The target is a pentapeptide repeat-containing protein from Cylindrospermopsis raciborskii.

Target sequence: MLRNADLRLANLDDADLEGADLEGADLEGAHLWHARLRCADLKGANLVDADLEGADLTGANITGANITGANITCDRKF

Starting nanobody binder, numbered sequentially along the chain: QVQLQESGGGLVQAGGSLRLSCAASERNDGVLGNGWYRQAPGKEREFVATINYLGSIKYADSVKGRFTISRDNAKNTVYLQMNSLKPEDTAVYYCAALIVEEGIVYDYWGQGTQVTVSS

Here is the predicted structure of the unmutated complex.
């Protein structure tokens, strides 16, 4: 549903994106605090400077994604 | 398959210090972050400290100023220096790592090490 979506600077805090199709999505500078991205398809996504603090990326496919400057933390809530 | 092994736990009096180690079984260039969590009996596992691939560090408010996370990449080891320990720090401490393997993000956990702080 979100394949190749333009989500630059989007506020996706706490979003339920588990298993979401985000292939090729442009998430540059997006706010993804505590987003649920478990098993999401992020192939080729642009995550430059995205803020993923507390987000759950377990099982996500980030093949070819650009994570330059992305704030990814290992502090997700169970 | 990365395996994480915690060590350095034990029994210590309040006000004391312990240093926990988390050794990874192999070097991995895809590490996105390392972290420490803890779980007290009857409570949910909670975040303690994390260090990410950019070197950014975050602490839980309850440990800030007392605990220090560090990483020695040459030894594939992450440390948690715990100073000024309190009885409420009593828990099983787990290390975790977020690692990209073949494009997939994996979440690896150690088996845990017991820390007991007596009053």

All structures and binding outcomes here are computed predictions, with no experimental measurement behind them.

What's the binding verdict on V31T? Indifferent: no real change is predicted. Neither valine nor threonine makes lasting contact with the target from this CDR1 position, which may explain the tolerance. The starting design remains the baseline, the best design so far, from which each candidate is made.

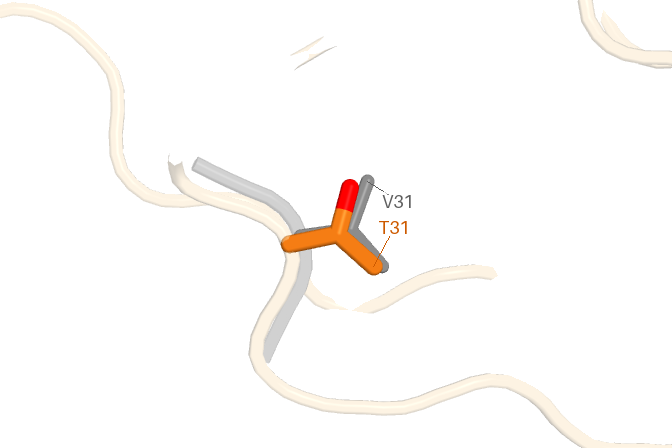
Close-up of V31T, with the old side chain gray, the new one orange, and no target residue (blue when shown) near enough to draw. Throughout, dashed lines are the polar contacts of just the one model drawn; the text goes by what most predictions agree on, which may be fewer bonds.

Does L54Q compromise binding relative to the baseline? No, it is predicted to match it. In the binder's CDR2, L54 rests against target G69, whereas glutamine only grazes target G69 and A70. The leucine contact therefore seems dispensable.

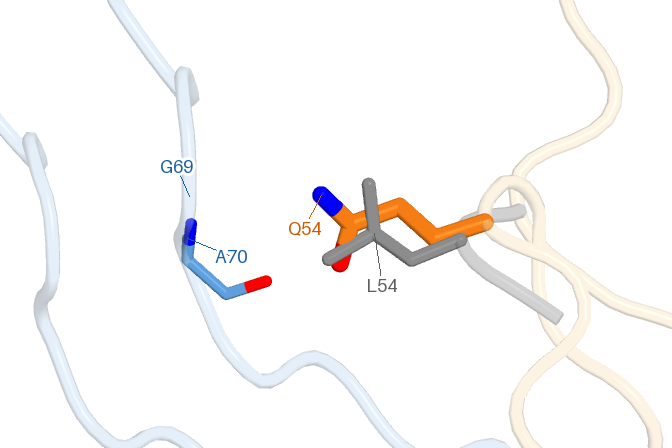
Close-up of L54Q with target G69 and A70.

If we swap in T50Y, does the binder hold onto the target any differently? Not really; the modelled hold is about the same. CDR2's T50 touches target C74 and D75 and hydrogen-bonds to the C74 backbone. Tyrosine gives up that bond but extends the packing to target T73, perhaps an even trade.

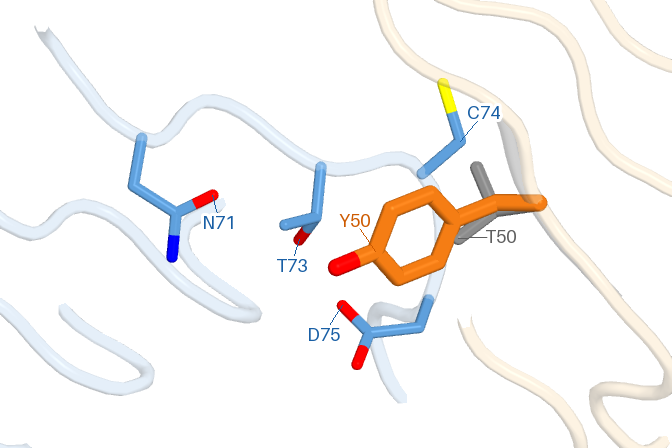
Close-up of T50Y with target N71, T73, C74 and D75.

Does L32I weaken the interaction between binder and target? Yes, the predicted interaction is weaker. Both CDR1 side chains lie against target I72, though elsewhere binder D107 loses its packing with target T58. Isoleucine branches nearer the backbone and may fit less comfortably, but the local contacts do not explain the result.

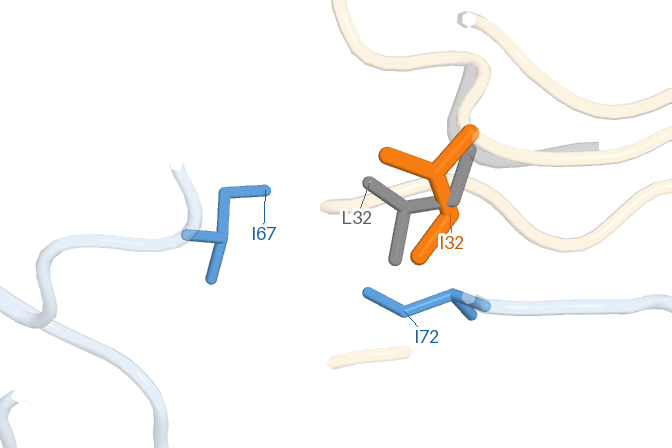
Close-up of L32I with target I67 and I72.

What would you expect if Y53L were applied to the binder? Expect weaker binding, likely. Y53 in CDR2 hydrogen-bonds to the target backbone at I67 and A70 and leans on target I72. Leucine, with neither ring nor hydroxyl, merely brushes target I67, so the lost anchoring probably accounts for the decline.

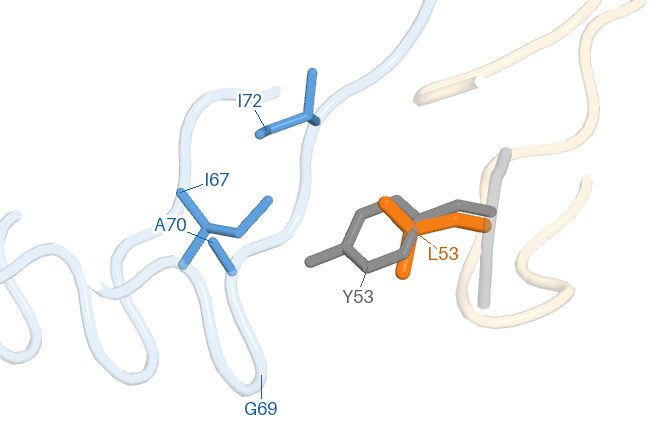
Close-up of Y53L with target I67, G69, A70 and I72.

Is the L54Y candidate better, worse, or the same as the baseline for binding? Worse, by prediction. Tyrosine keeps the contact with target G69 and even adds a hydrogen bond to its backbone. The contacts leave the drop unexplained, and an extra hydrogen bond evidently guarantees no gain.

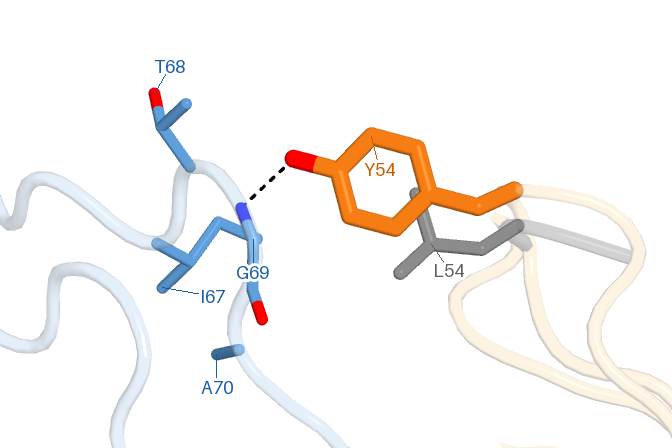
Close-up of L54Y with target I67, T68, G69 and A70.

What's the binding verdict on I104L? Unfavorable: much weaker predicted binding. In CDR3, I104 sits against target G59 and N61, while leucine keeps only N61. Binder Y37 and T50 also lose hydrogen bonds to the target backbone. Since both side chains are similarly hydrophobic, shape appears to be what matters.

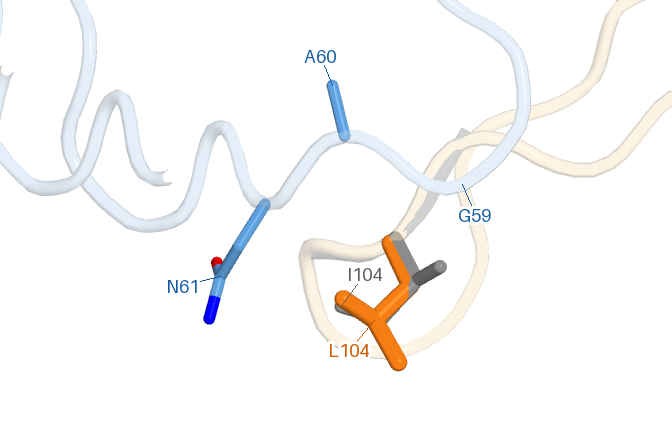
Close-up of I104L with target G59, A60 and N61.

Does V105K compromise binding relative to the baseline? Yes, it is predicted to compromise it severely. CDR3's V105 nestles against target L57 and I62, and its backbone hydrogen-bonds to that of target G59 and A60. With lysine, no reliable bound arrangement emerges, plausibly because a long, charged side chain suits this hydrophobic patch poorly.

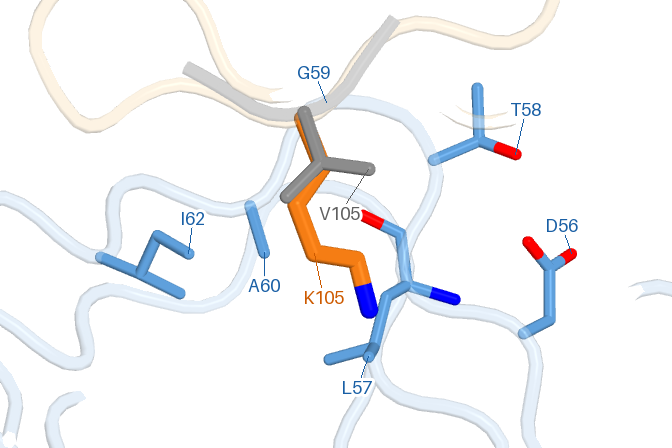
Close-up of V105K on the baseline's pose, with target L57, G59, A60 and I62.

If we swap in G103T, does the binder hold on any differently? Yes, its predicted hold is far weaker. G103 in CDR3 forms a backbone-to-backbone hydrogen bond with target I62, and the threonine candidate cannot be placed on the target with confidence. The loop may need glycine's small size or backbone flexibility.

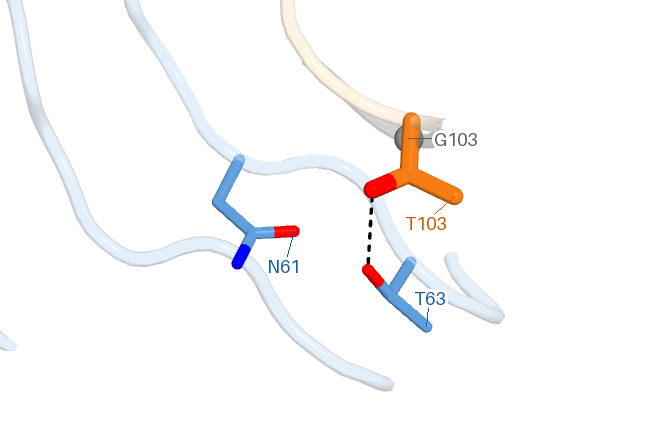
Close-up of G103T with target N61 and T63.

Does L54T weaken the interaction? No, the computed interaction is essentially unaffected. Threonine gives up leucine's contact with target G69 and finds no stable replacement, while binder Y53 gains packing against target I67. As with glutamine, a polar residue that hardly engages the target is tolerated here.

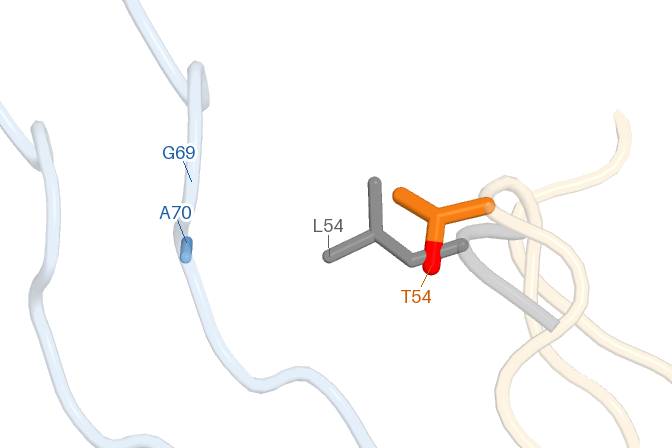
Close-up of L54T with target G69 and A70.

What would you expect from I104H? Expect weaker binding, probably. Like leucine, histidine retains target N61 but loses target G59. The setback is smaller than leucine's, possibly because binder G103 gains a backbone hydrogen bond with target T63. Both substitutions suggest that isoleucine's fit against target G59 is valuable.

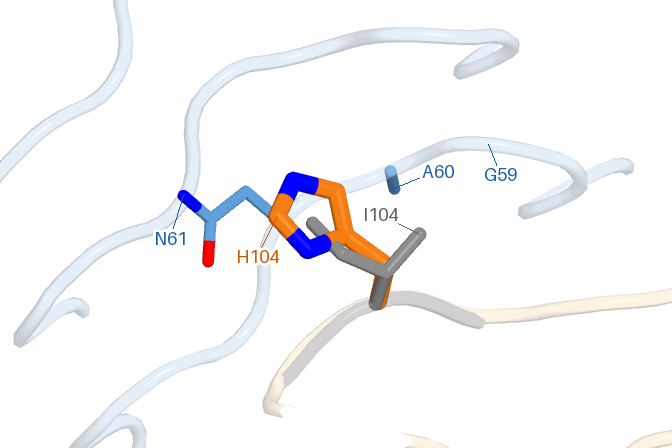
Close-up of I104H with target G59, A60 and N61.

Is N52D better, worse, or the same as the baseline? Worse, as modelled. N52 in CDR2 hydrogen-bonds to the backbone of target I72, while aspartate only skims target N71 and I72. Binder L32 also loses its contact with target I72. A likely cause is that asparagine's amide can donate a hydrogen bond and aspartate's carboxylate cannot.

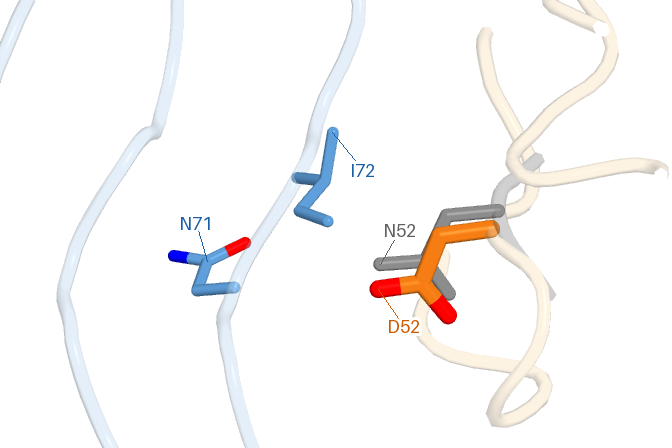
Close-up of N52D with target N71 and I72.

What's the binding verdict on G103A? Unfavorable: far weaker binding is predicted. Where glycine pairs with the backbone of target I62, alanine yields no trustworthy complex. Even a methyl group seems too much, reinforcing the inference that this position needs glycine.

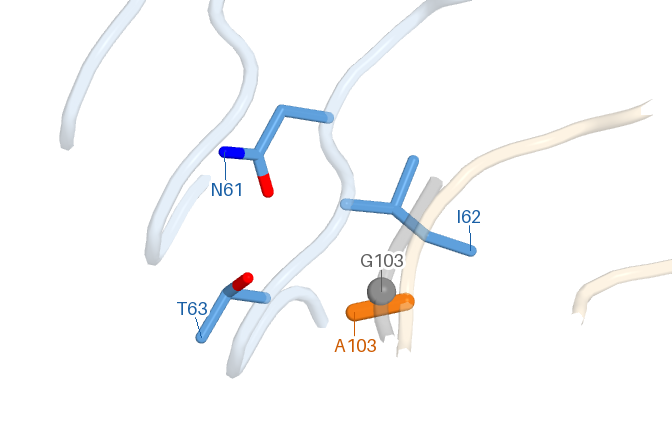
Close-up of G103A with target N61, I62 and T63.

Does T50F compromise binding relative to the baseline? Yes, predicted binding suffers. Phenylalanine touches target T73 and C74 but lacks threonine's hydrogen bond and its contact with target D75. Binder Y37 also loses bonds to the target backbone at D75 and R76. Because tyrosine is tolerated, the missing hydroxyl is a likelier cause than bulk.

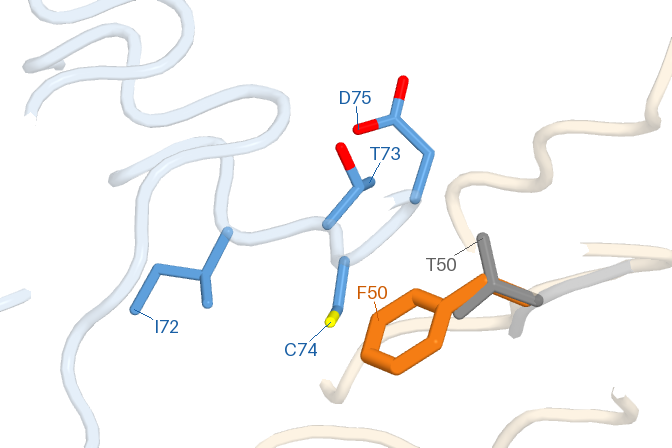
Close-up of T50F with target I72, T73, C74 and D75.

If we swap in V105I, does the binder hold on any differently? Yes, it is predicted to hold on better. Isoleucine preserves the packing against target L57 and I62 and the backbone bonds to target G59 and A60, while binder D107 gains a hydrogen bond to target T58. The extra carbon may fill the hydrophobic patch more fully. This candidate becomes the baseline.

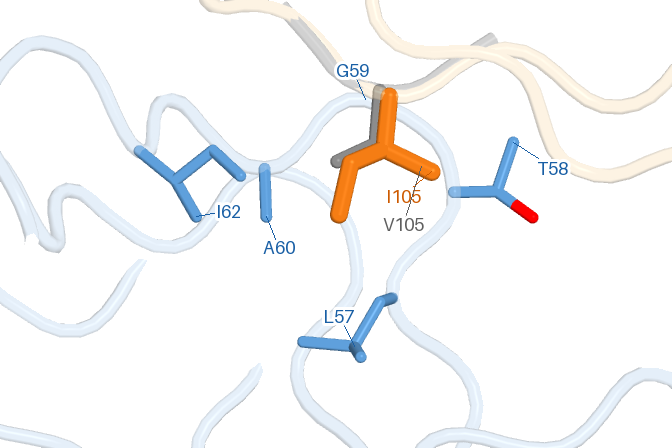
Close-up of V105I with target L57, T58, G59, A60 and I62.

Does G33A weaken the interaction? No, the predicted interaction tightens. Glycine in CDR1 scarcely reaches target C74, whereas alanine settles against target T73 and C74. Its methyl group probably fills a small gap, outweighing the loss of binder Y37's hydrogen bond to target C74 and binder Y53's packing with target I72. G33A joins V105I in the baseline.

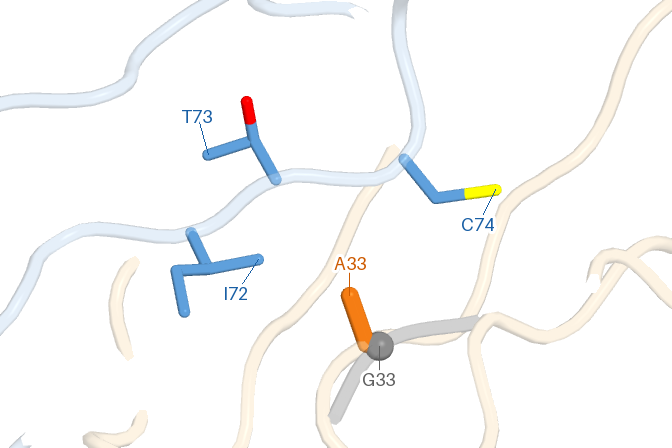
Close-up of G33A with target I72, T73 and C74.

What would you expect if D107E were applied? Expect stronger binding, probably. D107 in CDR3 touches and hydrogen-bonds to target T58 and forms a salt bridge with target R76. Glutamate lets go of T58 but keeps the bridge and adds packing against R76, suggesting that the same charge on a longer side chain meets the arginine better. D107E is carried forward too.

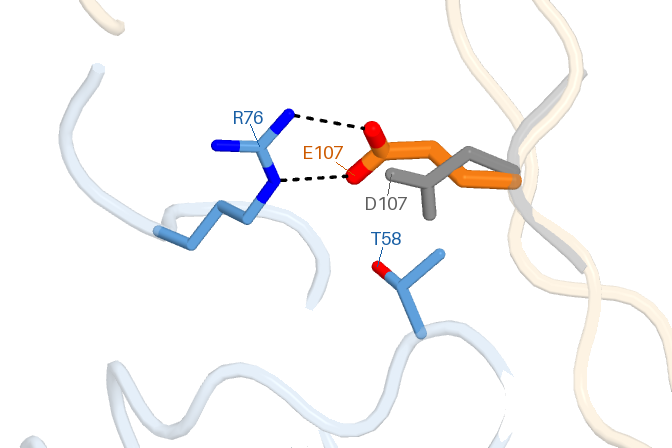
Close-up of D107E with target T58 and R76.

Is T50V better, worse, or the same as the baseline? Far worse, by prediction. Valine has nearly threonine's shape and still touches target T73 and C74, but loses the hydrogen bond to the C74 backbone. Binder E107 also stops packing against target R76. A hydroxyl again seems important, although the earlier tyrosine candidate manages without that particular bond.

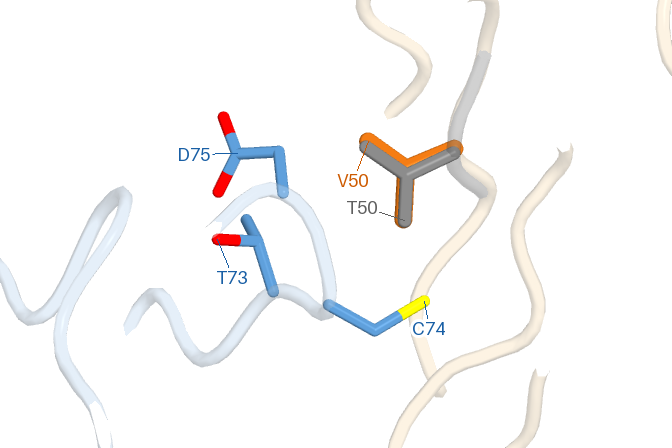
Close-up of T50V with target T73, C74 and D75.

What's the binding verdict on K58I? Indifferent: computed binding shows no real change. K58 in CDR2 forms salt bridges with target E53 and D75. Isoleucine loses both, but keeps the packing against E53 and adds target T73, which may compensate. The baseline keeps lysine.

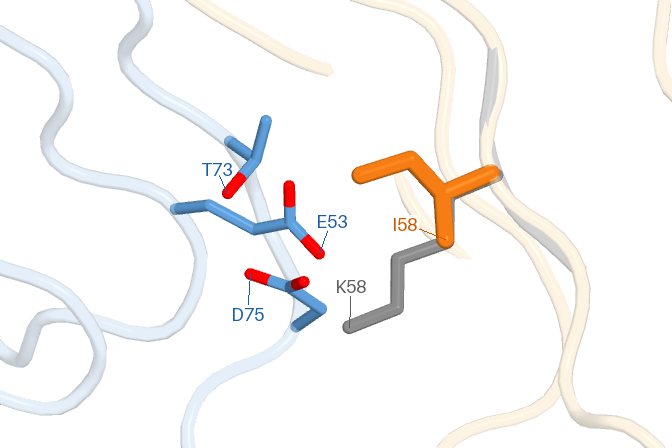
Close-up of K58I with target E53, T73 and D75.

The best design overall carries G33A, V105I and D107E. It is predicted to bind far better than the starting design, through a confidently modelled interface.

Final sequence: QVQLQESGGGLVQAGGSLRLSCAASERNDGVLANGWYRQAPGKEREFVATINYLGSIKYADSVKGRFTISRDNAKNTVYLQMNSLKPEDTAVYYCAALIVEEGIIYEYWGQGTQVTVSS

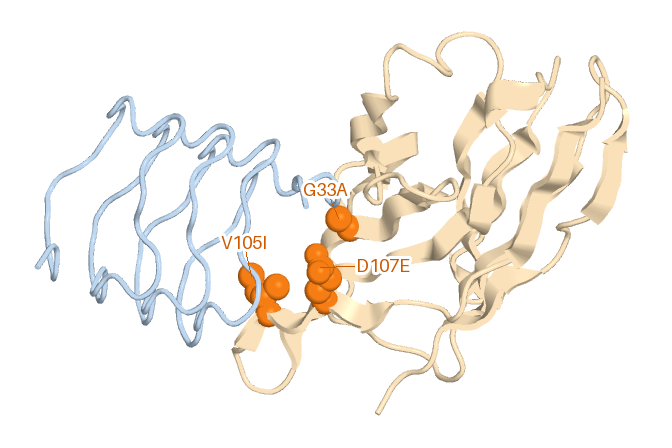
The whole final complex, with the target pale blue, the binder pale orange, and side chains that differ from the start as orange spheres.

The predictions favor a binder that hydrogen-bonds to the backbone of the target's loops and surrounds those bonds with closely fitting side chains. In CDR3, that means glycine at 103 beside target I62, isoleucine at 104 against target G59 and N61, isoleucine at 105 on target L57 and I62, and glutamate at 107 paired with target R76.

Along target I67 to C74, they favor the binder's hydrophobic L32 and small A33, together with the hydrogen-bonding T50, N52 and Y53. Binder framework residues Y37, R45, F47 and W109 cover target C74, D75, R76 and F78 between them, though no substitution tests their importance. Binder positions 31, 54 and 58 allow some variation.

The changes to avoid in the binder, according to the predictions, are adding a side chain at 103, putting lysine at 105 or aspartate at 52, placing a hydrophobic residue without a hydroxyl at 50 or 53, and using tyrosine at 54 or histidine at 104. Even exchanging leucine and isoleucine at 32 or 104 is expected to weaken binding.